# Side-chain changes in a nanobody against a ubiquinol-cytochrome c chaperone domain-containing protein

A methionine on one helix of the target, a ubiquinol-cytochrome c chaperone domain-containing protein, was the meeting point for the starting nanobody's binding loops, CDR1, CDR2 and CDR3. All structures and effects on binding described here were computed, not measured.

Target sequence: MSLISRLLGKRPDSRDAVRPLWHRVVEIARERAWYAEGGVADTVPGRFDAVTLVLALVMLRMERDKHAPAGGGNGGDNGGVRGDDRLIEPSVRLTELFVDDMDGQLRQSGVGDLGVGKRMGRLMSVLGGRIGAFREALAGHDDVALAQVLERNLTLSPGADMAWLKREVRRLHADIDSLSFEDLMAARISR

Starting nanobody: EVQVVESGGGLVQPGGSLRLSCAASGFSVDFDIHDVGWYRQAPGNQHERVAIIMFWGAKHYPDSVKGRFTISRDNAKNTGYLQMNSLKSEDTAVYYCATSDYFGGRGSELYWGQGTQVTVSS

In silico complex, binder last:
């Protein structure tokens, strides 16, 4: 166990614990409907955008603890989950899997083959920016804001169906947001 | 290659407030893609994380400080902050800022400062 693992409360198999979730993110992002119905471009950039979108929604769920006891937020006594610690390590490991997998796919395709540090930094900056953008757009019910974030962050084919994309993203967001810690870590995302 | 310097510690009465700063510098420093954490160690105890802000903006706190401590950052200055309110004697410790990136490989490299003393006493 590394020093970082001890300081973060990490378990010995941390990356293995989130591999099912990472694979589920990729699986959802490759569903035909994103491309055929929504009009995401079925190209390297479009597939990257879809993966990053689905991952962003998972990360938004991971930054919240929806199952803390009602009285746990006040008075210092929290049953169940001790603060937010259970999802911190998984979110770090999930980010690492994203960077490793996306960097490998970009190198195999020959797209964006710059220096390793520059590619990884760009991938992380894109992920962080998109999580922030979706956090704001999905916090309310502003369909104009959501459409703008989707247009900015998805490579869309001509004739893309923005109404379909908004509905699908809101549905997926709600489904993921409703998951318990256990269902999330088991990658039990309904489709 | 990241260097971290904490500041803002001191002596304060119970119920008081302090604001700690974490200035990061070095060739590869970029808080847009680094996590920033605050840790503390009282004599005879192990390090305890008291706040973390992930590079994507998520913030986490243990129950012992939730509602009293607030982590923030100014990425343009590569500086993190810990606002500590309603301080208790149990908060007396050396406080460390740590920053990590994802370029250092598995689990990211963790860069620590020298620490700043916080003493909460009547």
């Amino acid at each position: 166990m590394s020093l970082i693992s001890r300081l973060l409360g990490k378990r010995p198999d941390s990356r293995d614990a989130v591999r099912p979730l990472w694979h589920r993110v990729v699986e959802i992002a490759r569903e035909r409907a994103w491309y055929a119905e929504g009009g995401v471009a079925d190209t390297v950039p479009g597939r990257f955008d879809a993966v990053t979108l689905v991952l962003a929604l998972v990360m938004l769920r991971m930054e919240r603890d929806k199952h803390a006891p009602a009285g746990g937020g006040n008075g210092g006594d929290n049953g169940g989950v001790r603060g937010d610690d259970r999802l911190i390590e998984p979110s770090v490991r999930l980010t690492e899997l994203f960077v490793d997998d996306m960097d490998g796919q970009l190198r195999q395709s020959g797209v964006g083959d710059l220096g390793v540090g520059k590619r990884m930094g760009r991938l992380m900056s894109v992920l962080g920016g998109r999580i922030g953008a979706f956090r704001e757009a999905l916090a309310g019910h502003d369909d104009v804001a959501l459409a703008q974030v989707l247009e900015r962050n998805l490579t869309l084919s001509p004739g893309a169906d923005m109404a379909w994309l908004k509905r699908e993203v809101r549905r997926l967001h709600a489904d993921i947001d409703s998951l318990s810690f256990e269902d999330l870590m088991a990658a039990r995302i309904s489709r | 290659e990241v260097q971290v310097v904490e500041s803002g510690g001191g002596l304060v009465q119970p119920g008081g407030s302090l604001r700690l700063s974490c200035a990061a510098s070095g060739f590869s420093v970029d808080f847009d893609i680094h996590d920033v954490g605050w840790y503390r160690q009282a004599p005879g105890n192990q390090h305890e994380r008291v706040a973390i802000i992930m590079f994507w903006g998520a913030k986490h706190y243990p129950d012992s400080v939730k509602g009293r401590f607030t982590i923030s950052r100014d990425n343009a200055k590569n500086t993190g902050y810990l606002q500590m309110n309603s301080l208790k004697s149990e908060d007396t410790a050396v406080y460390y800022c740590a920053t990590s990136d994802y370029f250092g490989g598995r689990g990211s490299e963790l860069y620590w400062g020298q620490g700043t003393q916080v003493t909460v006493s009547s």

Numbering runs sequentially along each chain and follows no antibody scheme. Each candidate was compared with its parent sequence, the best design up to that point.

Candidate 1. Changing serine 100 to arginine in CDR3 likely intensified engagement with the target greatly. Ser100 had no steady contact, whereas Arg100 lay against target Val92, despite the like charge of target Arg93 nearby. The pose shifted, binder Ser108 gained a backbone hydrogen bond to target Glu96, and binder Arg106 moved away from target Arg15. These adjustments presumably outweighed any new repulsion and a lost contact with target Ile4. The change was carried forward.

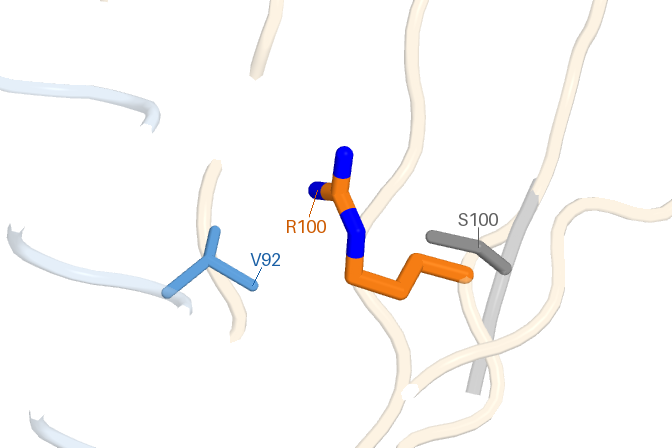
Serine 100 to arginine beside target Val92, with the old side chain gray, the new one orange and the target blue. The close-ups each come from a single predicted structure, whose polar contacts are dashed; the text goes by what most predictions agree on, which may be fewer bonds.

Candidate 2. Tyrosine 102 to phenylalanine in CDR3 left the nanobody a much weaker predicted binder. Tyr102 had rested on target Val92, Thr95 and Met124, and phenylalanine lost Thr95. The two side chains differ only by a hydroxyl, which suggested that a polar tip suited this partly polar patch. Tyrosine was kept.

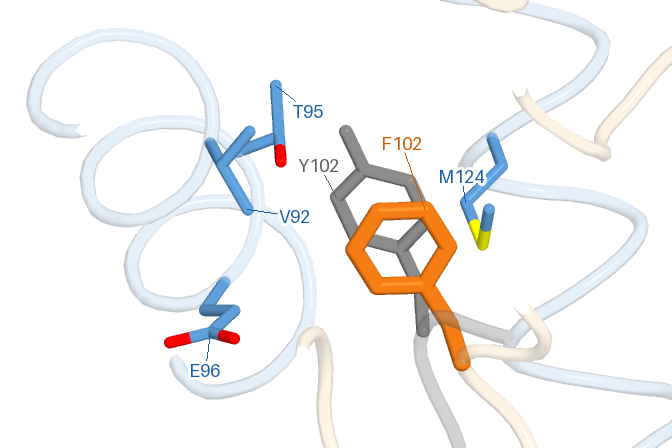
Tyrosine 102 to phenylalanine, with target Val92, Thr95, Glu96 and Met124.

Candidate 3. The computed effect of phenylalanine 55 to arginine in CDR2 was to lower affinity sharply. The ring had covered target Thr95, Met124 and Gly128, of which arginine held only Met124. The shifted pose added hydrogen bonds to target Glu63 and His67, but these apparently could not make up for replacing a flat, nonpolar ring with a flexible, charged chain. The change was dropped.

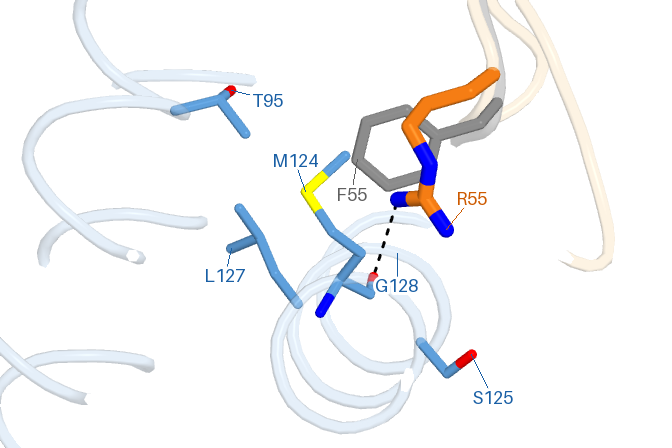
Phenylalanine 55 to arginine, with target Thr95, Met124, Ser125, Leu127 and Gly128.

Candidate 4. There was reason to expect that tryptophan 56 to tyrosine in CDR2 made binding weaker. Tyrosine preserved the contacts with target Met59 and Ile131 and the backbone hydrogen bond to target Arg135, but exchanged target Ser91 for Gly128. The smaller ring may have filled this space less well, a cost not offset by gains elsewhere, including a salt bridge from binder Arg100 to target Glu89. Tryptophan stayed.

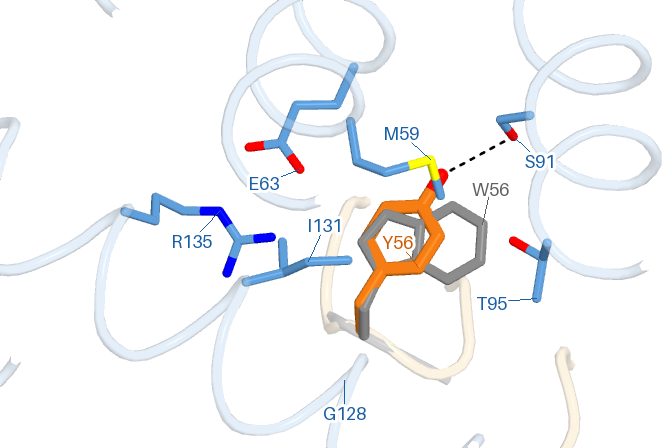
Tryptophan 56 to tyrosine, with target Met59, Ser91, Gly128, Ile131 and Arg135.

Candidate 5. Carrying glycine 104 to asparagine in CDR3, the nanobody was predicted to bind more strongly than the parent sequence. Neither residue touched the target steadily, so direct contact did not explain the gain. Nearby, binder Tyr102 reached target Glu96, and binder Phe103 reached target Asp103 and Val116. Asparagine allows fewer backbone conformations than glycine and may have steadied the loop. The change joined Arg100 in the parent sequence.

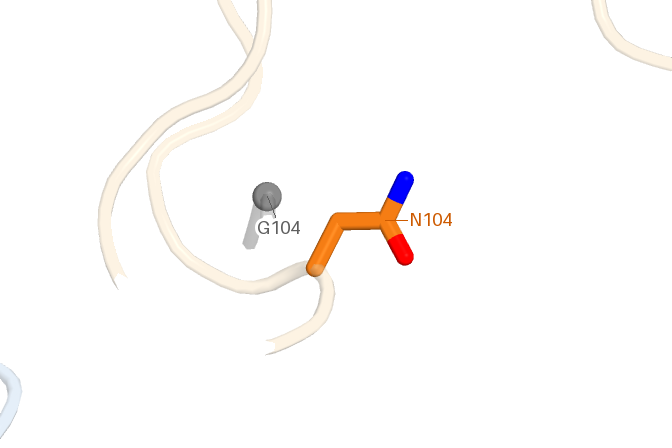
Glycine 104 to asparagine, with no target residue near enough to be drawn.

Candidate 6. With isoleucine 52 changed to arginine in CDR2, modelled engagement faded markedly. Ile52 had only grazed target Ile88, and arginine pressed against it more fully. However, the pose shifted, and CDR3 lost side-chain contacts with target Glu96, Asp103 and Gly117. A long, charged residue beside a hydrophobic one may have pushed the nanobody out of position. Isoleucine was retained.

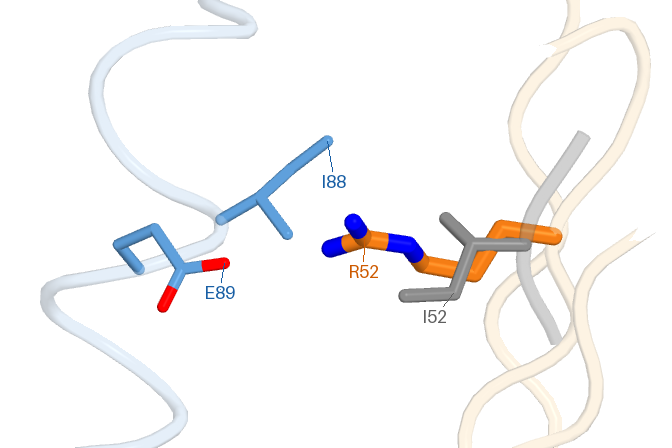
Isoleucine 52 to arginine, with target Ile88 and Glu89.

Candidate 7. Arginine 106 to tryptophan in CDR3 was predicted to leave a weaker binder. Arg106 had no steady partner in the parent sequence, and tryptophan merely brushed target Pro12. As the pose moved, binder Trp56 gained a hydrogen bond to target Glu63, but binder Tyr102 left target Glu96 and binder Phe103 left target Asp103 and Val116. The bulky ring seemed to disturb the loop while adding little, and it was not adopted.

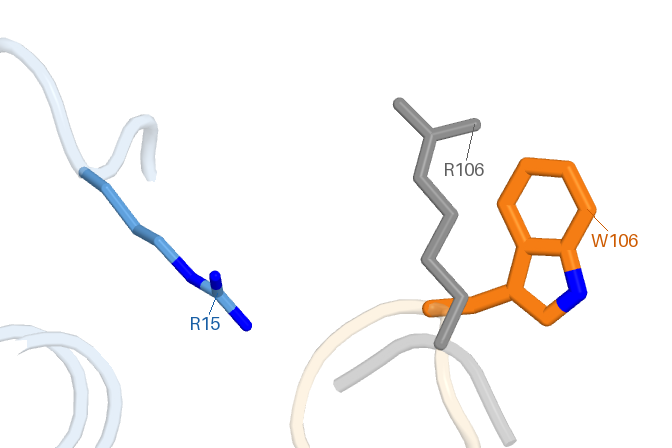
Arginine 106 to tryptophan, with target Arg15.

Candidate 8. Isoleucine 33 to valine in CDR1 kept computed affinity about unchanged. Valine, one carbon smaller, gave up target Gly121 but still met target Met124 and Ser125, which was apparently enough. Binder Phe103 also parted from target Asp103 at no evident cost. The parent sequence kept isoleucine.

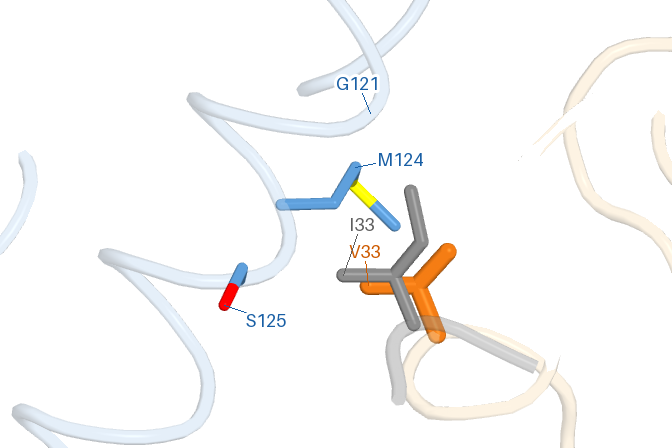
Isoleucine 33 to valine, with target Gly121, Met124 and Ser125.

Candidate 9. Tyrosine 102 to asparagine was expected to make binding much weaker. The CDR3 tyrosine had spanned target Val92, Thr95, Glu96 and Met124, whereas asparagine reached only Met124 in a shifted pose. Together with the phenylalanine result, this implied that the position needed both the ring's reach and its hydroxyl. The change was discarded.

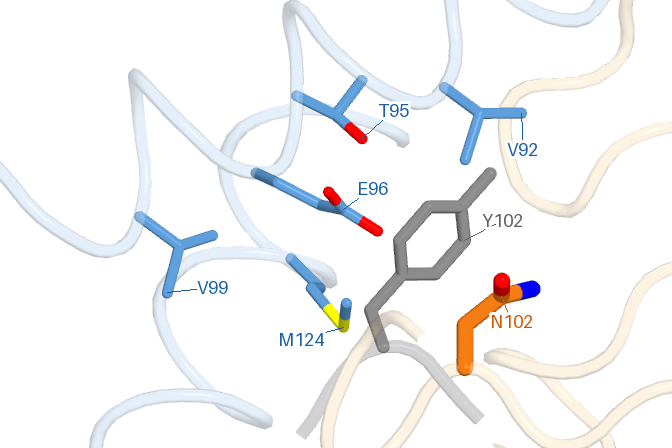
Tyrosine 102 to asparagine, with target Val92, Thr95, Glu96, Val99 and Met124.

Candidate 10. Carrying phenylalanine 103 to tryptophan in CDR3, the nanobody was predicted to bind much like the parent sequence. Tryptophan kept the contacts with target Asp103, Val116, Gly117 and Met120, added target Val99, and formed a hydrogen bond to that aspartate. Target Glu96 gained a salt bridge from binder Arg100 but lost its backbone hydrogen bond with binder Ser108. Gains and losses may have cancelled, and phenylalanine remained.

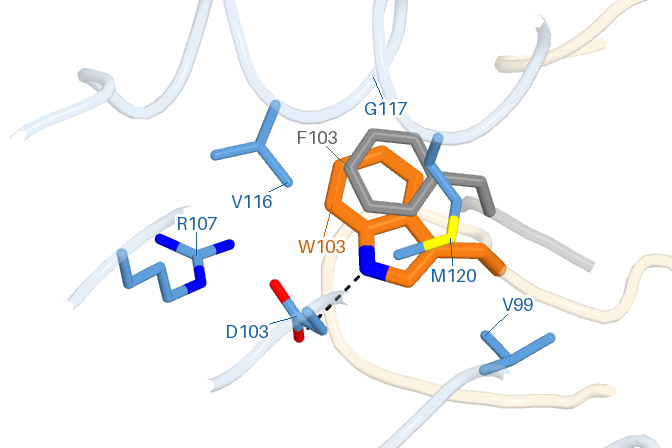
Phenylalanine 103 to tryptophan, with target Val99, Asp103, Val116, Gly117 and Met120.

Candidate 11. The serine 108 to histidine variant's predicted engagement with the target faded. Ser108 in CDR3 had held target Glu96 through both backbone and side-chain hydrogen bonds. Histidine made neither and only skimmed target Arg93, while the pose shifted and binder Tyr102 and Phe103 lost contacts. The ring was probably too large to sit where the small hydroxyl had, and serine was kept.

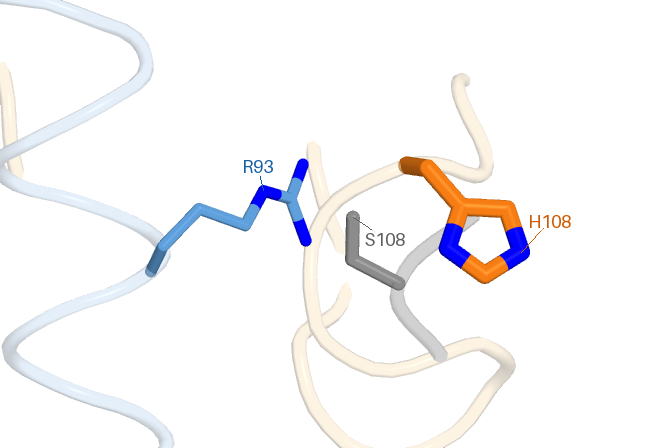
Serine 108 to histidine near target Arg93, with the old binder laid onto the new pose.

Candidate 12. Phenylalanine 55 to serine left a weaker binder in the prediction. The short, polar side chain lost target Thr95 and Gly128 and scarcely reached target Met124. The pose shifted and binder Phe103 slid off much of its patch. As with arginine here, the loss of broad nonpolar contact from CDR2 was a plausible cause. The parent sequence stood.

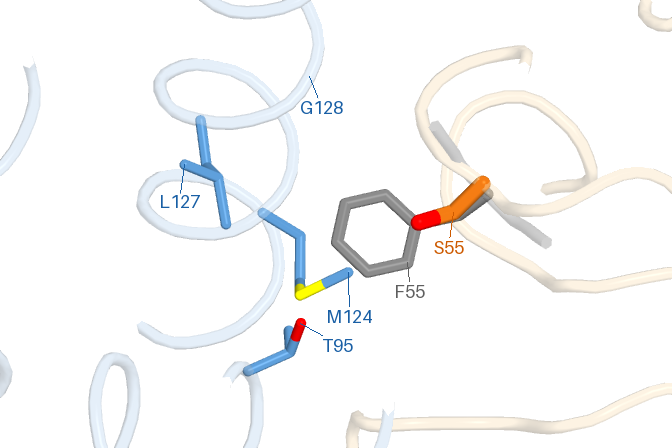
Phenylalanine 55 to serine, with target Thr95, Met124, Leu127 and Gly128.

Candidate 13. The effect of arginine 100 to lysine was a steep fall in predicted affinity. Lysine, like arginine, lay on target Val92 close to target Arg93, so its own contacts did not explain the difference. The pose shifted, bringing the nanobody framework onto target Ile4 and Leu8 and breaking the backbone hydrogen bond from binder Ser108 to target Glu96. That bond was also absent with serine at position 100, suggesting that arginine positioned CDR3 in a way that charge alone could not. Arginine was retained.

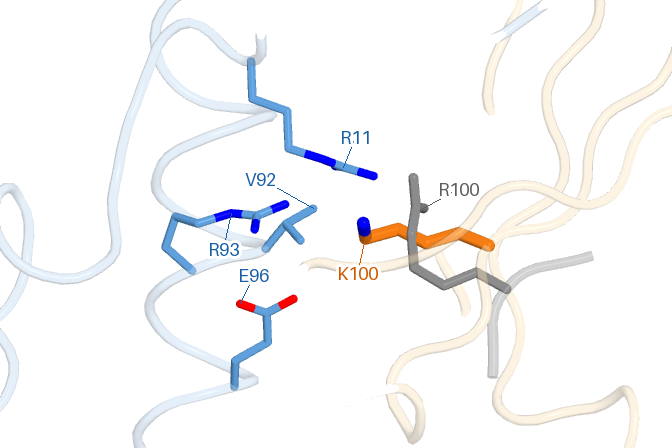
Arginine 100 to lysine, with target Arg11, Val92, Arg93 and Glu96.

Candidate 14. There was reason to expect far weaker binding from tryptophan 56 to isoleucine. The contacts with target Met59, Ser91, Ile131 and Arg135 disappeared, and the nanobody took a different pose, with Ile56 on target Leu106 and Arg119. Since tyrosine had cost less, a large aromatic surface, beyond simple hydrophobicity, seemed to anchor CDR2. The change was set aside.

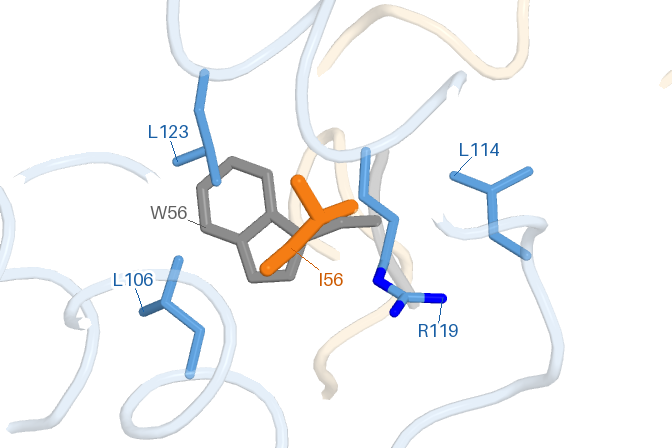
Tryptophan 56 to isoleucine near target Leu106, Leu114, Arg119 and Leu123, with the old binder laid onto the new pose.

Candidate 15. Carrying serine 108 to lysine, the nanobody was expected to bind more weakly than the parent sequence. Lysine might in principle have paired with target Glu96, but in the shifted pose it lost serine's hydrogen bonds to that residue and only brushed the like-charged target Arg93. As with histidine, a larger side chain seemed unable to reproduce the close fit. Serine stayed.

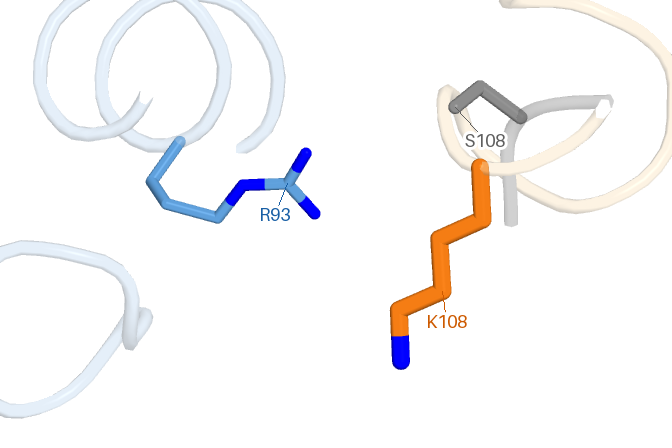
Serine 108 to lysine near target Arg93, with the old binder laid onto the new pose.

Candidate 16. Phenylalanine 103 to leucine left an about equally good predicted binder. Leucine kept target Met120 and traded target Asp103, Val116 and Gly117 for Val99 and Met124. As tryptophan had also been tolerated, this surface appeared to accept hydrophobic side chains of several shapes. The change was not carried forward.

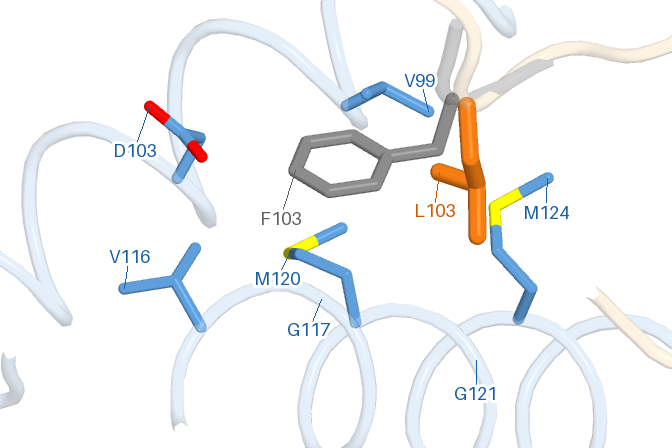
Phenylalanine 103 to leucine, with target Val99, Asp103, Val116, Gly117, Met120 and Met124.

The best design overall was candidate 5, which combined serine 100 to arginine with glycine 104 to asparagine. It ranked far above the starting nanobody in predicted binding, and its interface was modelled with confidence.

Final nanobody: EVQVVESGGGLVQPGGSLRLSCAASGFSVDFDIHDVGWYRQAPGNQHERVAIIMFWGAKHYPDSVKGRFTISRDNAKNTGYLQMNSLKSEDTAVYYCATRDYFNGRGSELYWGQGTQVTVSS

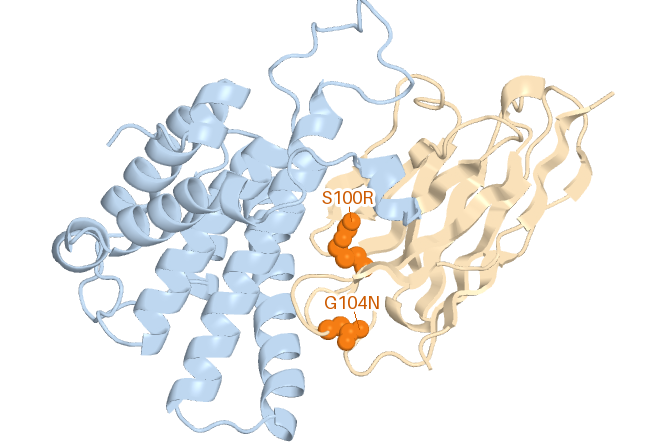
The final complex, with the target pale blue, the binder pale orange and the side chains that differ from the start as orange spheres.

Overall, the predictions favored a binder that laid aromatic side chains across the target's helices: Trp56 against target Met59, Ser91 and Ile131, and Phe55 and Tyr102, with its hydroxyl, around target Thr95 and Met124. In CDR3 they also favored arginine specifically at position 100 beside target Val92, asparagine over glycine at 104, and a small serine at 108 to hydrogen-bond with target Glu96. Binder position 33 accepted isoleucine or valine, and 103 accepted phenylalanine, tryptophan or leucine. The predictions disfavored shrinking or removing the aromatic side chains at binder positions 55, 56 and 102, and placing arginine at 52, lysine at 100, tryptophan at 106, or histidine or lysine at 108.